User: This site mixes exposed aromatic and aliphatic side chains with many acidic ones, so a binder has to cover greasy surface among charges that prefer water. The target is a HicB family protein from Desulforhabdus, possibly one domain of it, and the binder is a nanobody.

Target sequence: MFALYQPDGGIFGVGETIEAARADAAEWLDGGLDEANRAEISSPDRHDTGNKLYIRECTERLAAAIRKEAGTVVFDINDKGMLDLVEVID

Starting nanobody: EVQLQASGGGLVQAGGSLRLSCAASGRTDSIDVMAWFRQAPGKEREFVTAIKWSSGRTSYTDSVKGRFTISRDNAKNTVYLEMNSLKPEDTAVYYCATFVLDERYPKYRNFEKRYWGQGTQVTVSS

What evidence do we have?

Advisor: Every structure and outcome here is computed, and none is measured. Numbering runs sequentially along each chain, not by an antibody scheme, and residues are the binder's unless marked as the target's. Each trial is compared with the baseline, the best design so far.

User: In the first trial, D32 hydrogen-bonds to target T72, while Y105 and N110 rest against target F12 and V73, respectively. What does D32M+Y105S+N110W do?

Advisor: It is predicted to impair binding. No reliable pose emerges, so losing the hydrogen bond or the aromatic ring is only a possible cause.

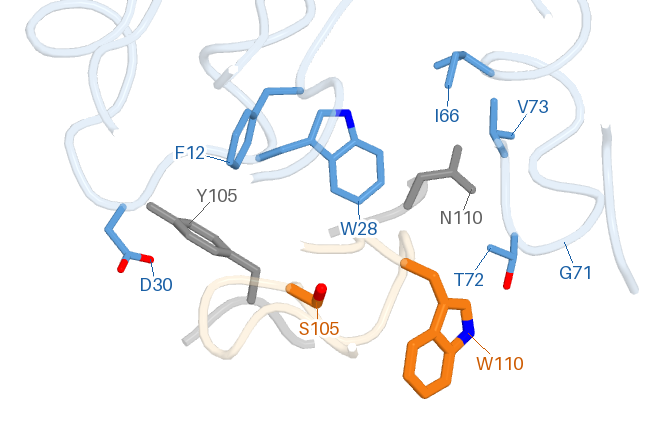
N110W and Y105S near target F12 and V73, with old side chains gray, new ones orange and target residues blue. Throughout, dashed lines are the polar contacts of just the one model drawn; only those that persist from model to model count as bonds in the text.

User: K52 hydrogen-bonds to target T72 and touches I89 there too. R109 forms salt bridges with target D24 and E69 and lies against target W28. What about K52R+R109E?

Advisor: Affinity is expected to fall. The placement is uncertain, but those acids would plausibly repel glutamate.

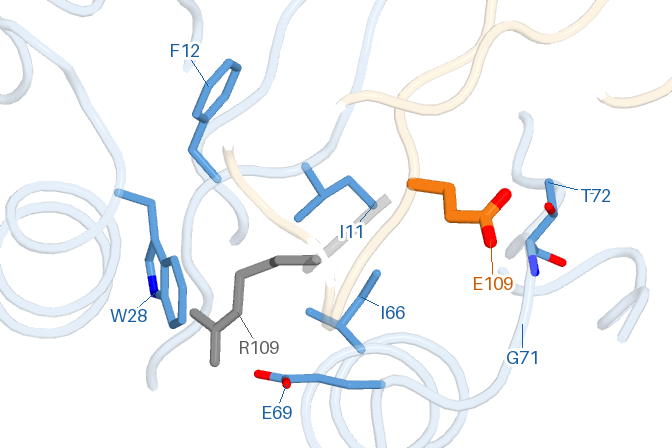
R109E, laid onto the earlier design's pose, near target W28 and E69.

User: And R57N+S59K+Y108D? In CDR2, R57 pairs with target D90 and S59 hydrogen-bonds to target E87; in CDR3, Y108 contacts target W28.

Advisor: This is predicted to improve binding and becomes the baseline. K59 lies against target E87, while N57 and D108 only graze the target. Lysine may suit the acidic surroundings, but the contacts do not readily explain the gain.

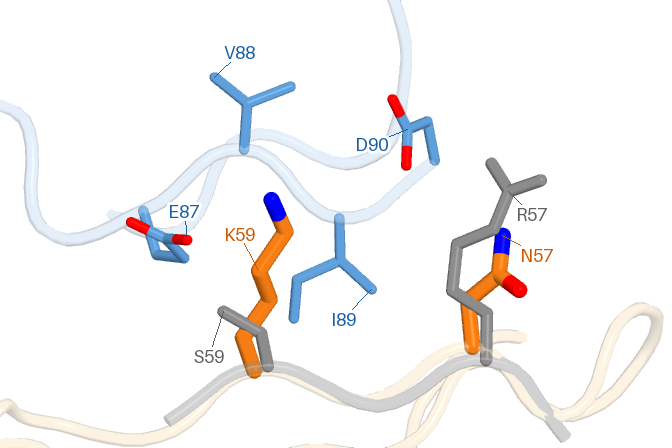
S59K and R57N near target E87 and D90.

User: R104 grazes target D30, and F111 nestles against target I11, F12 and W28. How does R104A+F111W fare in CDR3?

Advisor: It is much less likely to bind, by the model, and has no dependable pose. Tryptophan may be too bulky for that patch.

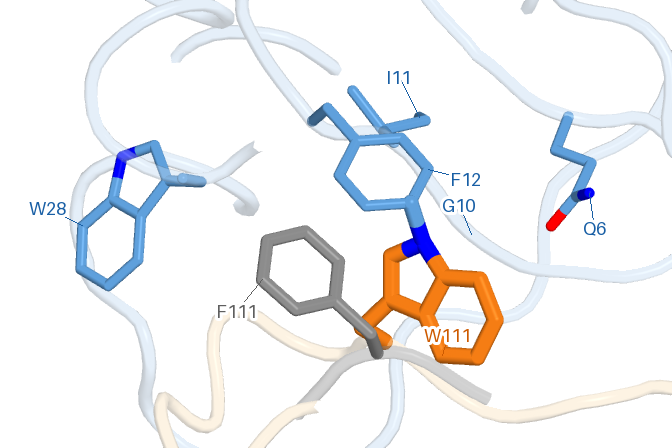
F111W near target I11, F12 and W28.

User: What about S55A+R109S? S55 skims target D90. R109 pairs with target D24 and E69, touches target W28 and I66, and hydrogen-bonds to the target F12 backbone.

Advisor: The pair is predicted to diminish binding sharply. The geometry is unresolved, but serine, like glutamate, lacks the positive charge and reach that those contacts probably need.

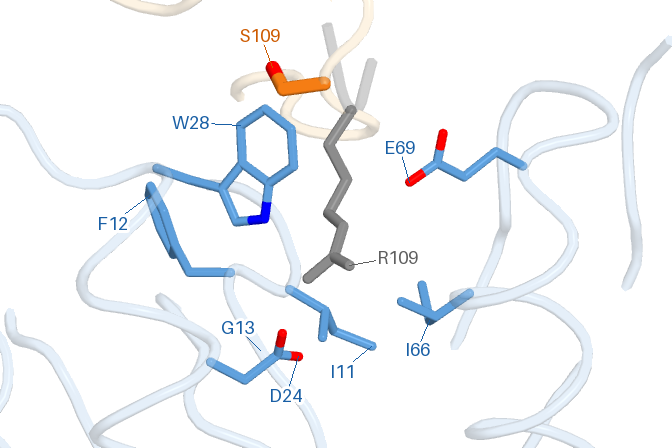
R109S near target D24, W28 and E69.

User: K59 contacts target E87, and Y105 sits against target F12 and L29. What follows from K59D+Y105F?

Advisor: It is expected to reduce affinity. With no trustworthy pose, repulsion from target E87 and loss of the tyrosine hydroxyl both remain candidates.

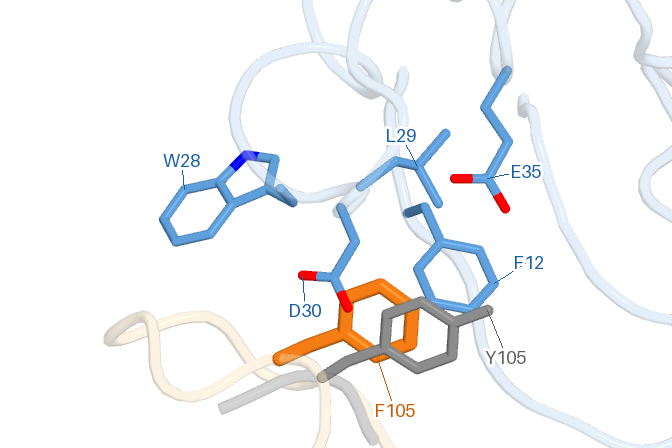
Y105F near target F12, L29 and E35.

User: D32, in CDR1, hydrogen-bonds to target T72, while K107 has no consistent partner. And D32Y+K107R?

Advisor: By the model, this variant is less likely to bind. Its position is unclear, though tyrosine, like methionine, may be a poor substitute for the short hydrogen-bonding aspartate.

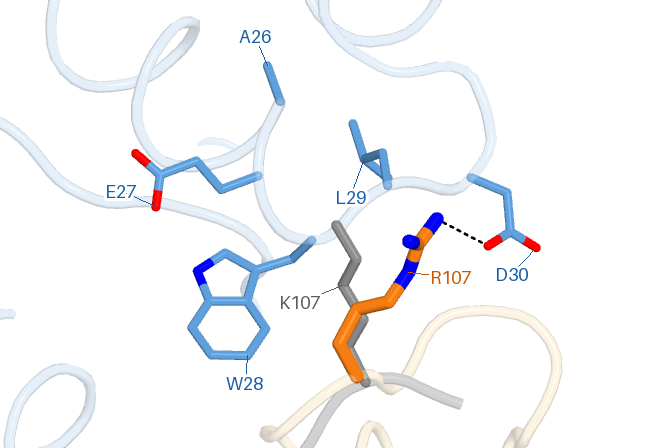
K107R near target W28 and D30.

User: S55H+K107Y changes a residue that just reaches target D90 and another without a regular contact. What happens?

Advisor: It is predicted to impair binding severely, and no convincing complex forms. The sparse original contacts do not explain so large an effect.

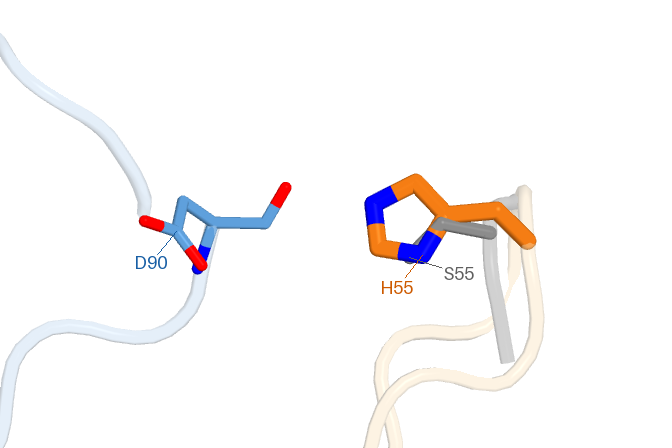
S55H, laid onto the earlier design's pose, near target D90.

User: V33 touches target T72 and I89. E112 hydrogen-bonds to target T72 and, backbone to backbone, to target G10. What does V33I+E112N do?

Advisor: It is expected to enhance affinity, and both mutations join the baseline. I33 keeps the same partners, N112 keeps only the backbone bond, and D32 and N57 settle against target T72 and D90, respectively. Isoleucine may fill the space better, and asparagine removes a negative charge facing an acidic target.

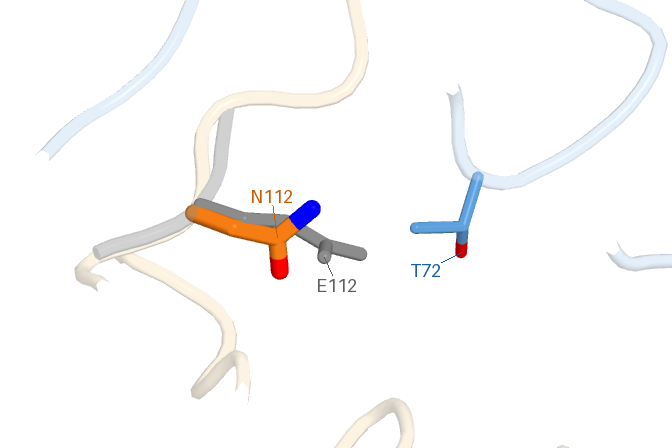
E112N beside target T72.

User: F99 rests on target V74, and D108 touches target W28 close to the like charge of target E69. How about F99L+D108V?

Advisor: Binding is predicted to diminish. L99 only brushes target T72 and V74, and both V108 and P106 lose target W28, although N110 gains target V73. The lost packing may outweigh any relief from repulsion.

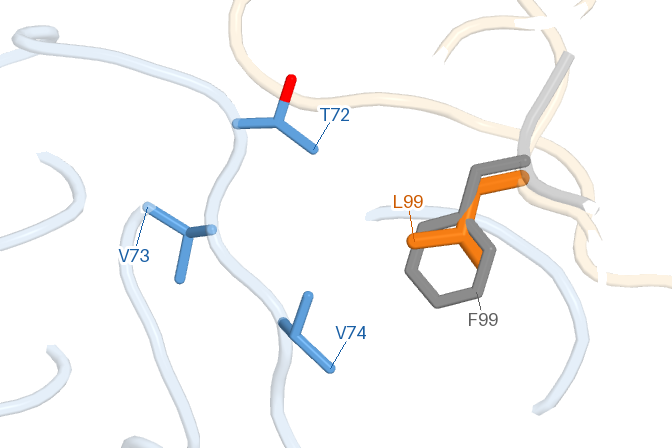
F99L near target T72 and V74.

User: With F99 on target V74 and N110 against target T72, what comes of F99Y+N110Q?

Advisor: The design is more likely to bind, by the model, and becomes the baseline. Y99 hardly meets target V74, and Q110 has no stable contact. Elsewhere, R114 gains a salt bridge to target D8 and a hydrogen bond to the target P7 backbone, and framework W116 hydrogen-bonds to target D8. These indirect gains may outweigh packing lost at target I11 and F75.

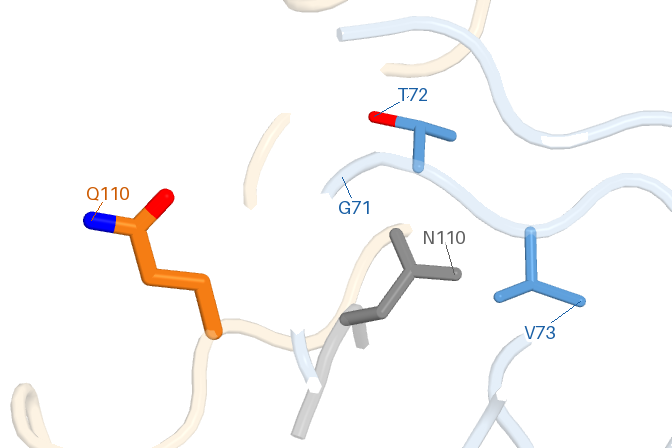
N110Q near target G71, T72 and V73.

User: N57 touches target D90, Q110 lacks a partner, and N112 holds the target G10 backbone. What about N57R+Q110N+N112E?

Advisor: These reversions are expected to reduce affinity greatly. R57 pairs with target D90, N110 meets target G71 and E112 hydrogen-bonds to target T72, but D32 and K52 lose their bonds to that threonine. Glutamate may displace more useful partners.

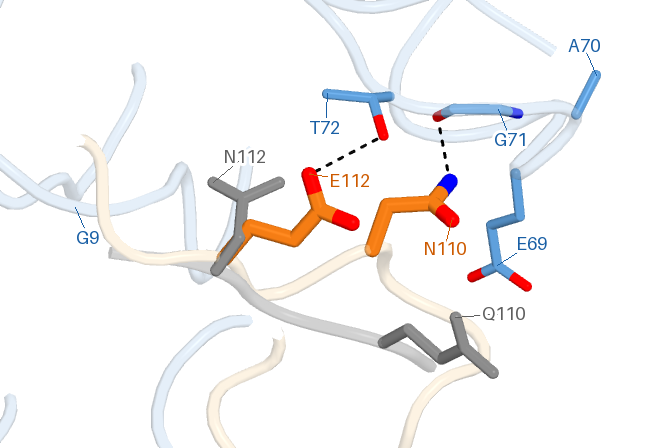
N112E and Q110N near target G71 and T72.

User: And I33V+N57R+Y99F? I33 contacts target T72 and I89, N57 touches target D90, and Y99 grazes target V74.

Advisor: This set is predicted to impair binding strongly. V33 keeps its partners, F99 packs more closely and R57 regains its salt bridge, yet the R114 salt bridge and W116 hydrogen bond to target D8 disappear. Those may matter more than the contacts gained.

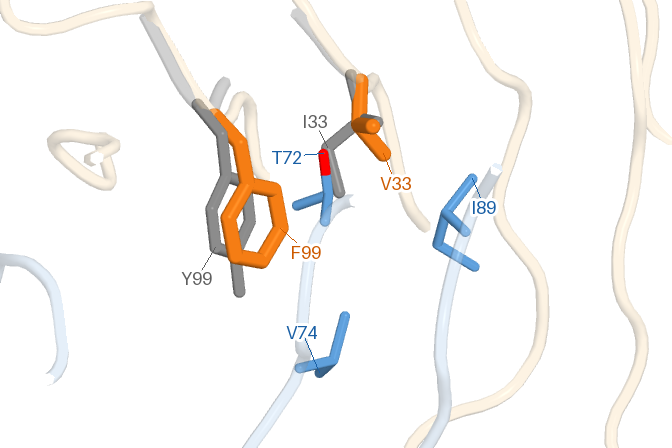
I33V and Y99F near target T72, V74 and I89.

User: K59 lies along target E87 and I89, and N112 bonds to the target G10 backbone. What does K59S+N112G do?

Advisor: It makes binding far less likely, by the model. The contacts persist, and S59 even adds a hydrogen bond to target E87, so they offer no explanation. Lost positive charge or glycine's flexibility could be responsible.

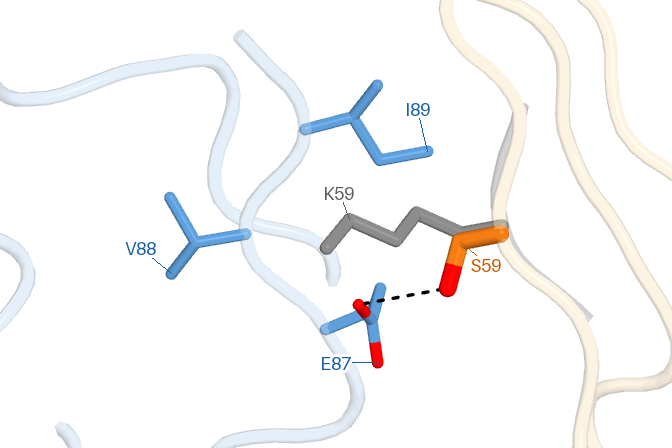
K59S near target E87 and I89.

User: In CDR3, L101 has no lasting target contact and R104 skims target D30. How does L101P+R104D fare?

Advisor: It is predicted to boost binding and is carried into the baseline. Neither residue gains a partner, but Y105 now hydrogen-bonds to target E35, and K107 meets target W28 and pairs with target D30. P106 leaves target W28, and R109 loses its bond to the target F12 backbone. The mutations may reshape the loop to position their neighbors better.

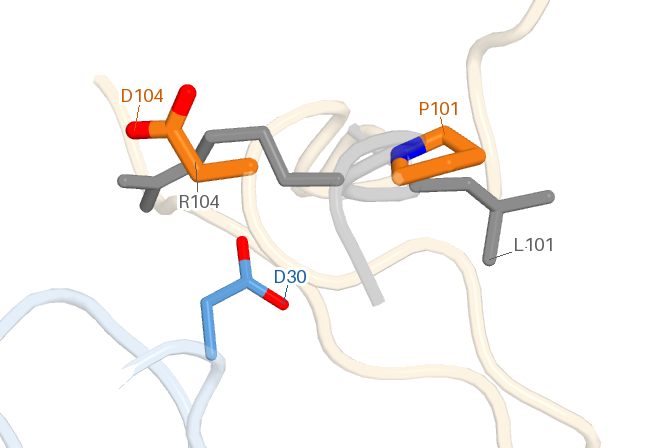
R104D and L101P with target D30.

User: Y99 brushes target T72 and V74, while F111 sits against target F12 and W28. What about Y99F+F111L?

Advisor: A large reduction in affinity is expected. F99 packs more closely, but L111 loses target W28, and the salt bridge and W116 bond to target D8 vanish again. Either loss could contribute.

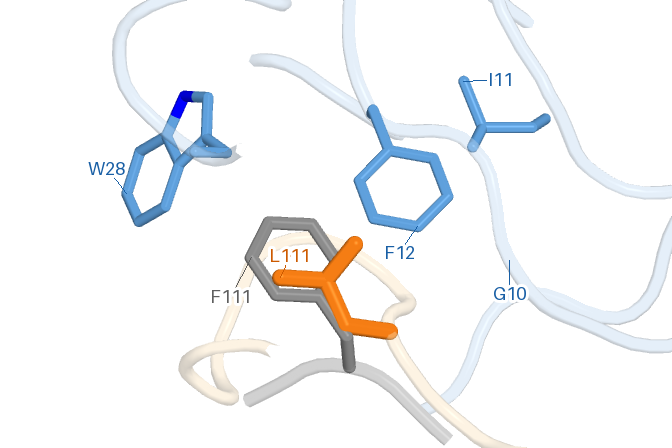
F111L near target F12 and W28.

User: K52 hydrogen-bonds to target T72 and touches target I89 and D90. Y105 covers target F12 and L29 and bonds to target E35. And K52W+Y105M?

Advisor: Binding is predicted to diminish steeply, with no credible pose. Neither replacement seems suited to reproduce the original mix of packing and hydrogen bonding.

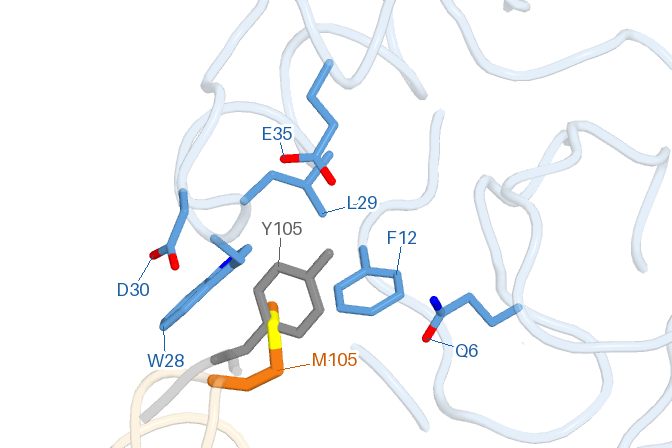
Y105M near target F12, L29 and E35.

User: D102 just reaches target Q6, and F111 contacts target F12 and W28. What does D102S+F111M do?

Advisor: It is expected to reduce affinity substantially. S102 has no regular partner, and M111 keeps both aromatic neighbors. R109 trades contacts, K52 loses its bond to target T72, and K107 loses its bridge to target D30. As with tryptophan and leucine, the shape at 111 may fit less well than phenylalanine's.

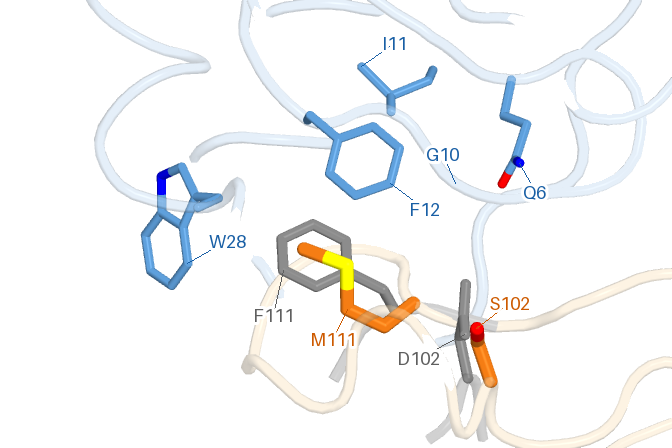
F111M and D102S near target Q6, F12 and W28.

User: Which design is best overall?

Advisor: The one carrying V33I+R57N+S59K+F99Y+L101P+R104D+Y108D+N110Q+E112N. It is predicted to bind far better than the start, with a confidently modelled interface.

Final nanobody: EVQLQASGGGLVQAGGSLRLSCAASGRTDSIDIMAWFRQAPGKEREFVTAIKWSSGNTKYTDSVKGRFTISRDNAKNTVYLEMNSLKPEDTAVYYCATYVPDEDYPKDRQFNKRYWGQGTQVTVSS

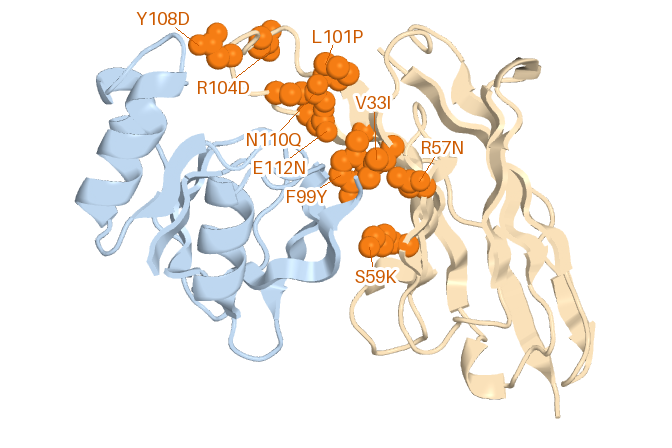
The whole final complex, with the target pale blue, the binder pale orange and side chains that differ from the start as orange spheres.

User: What does this target want from a binder?

Advisor: Every trial combines mutations, so individual preferences are inferences. Around target F12 and W28, the predictions favor phenylalanine at 111, tyrosine at 105 with its hydroxyl toward target E35, and long positive side chains at 107 and 109. Target D8 is held by R114 and W116, an arrangement that accompanies tyrosine at 99, while neutral N112 bonds to the target G10 backbone.

Around target T72 and I89, they favor hydrogen bonds from D32 and K52, with aliphatic packing from I33. Framework F47 covers target V74 and V86, and N57 and K59 lie along the target's acidic end.

The predictions argue against acids at 59, 109 or 112, replacing F111, and restoring R57 merely for its salt bridge. They also caution against treating positions with little contact as free to change, since these may set how the rest of a loop meets the target.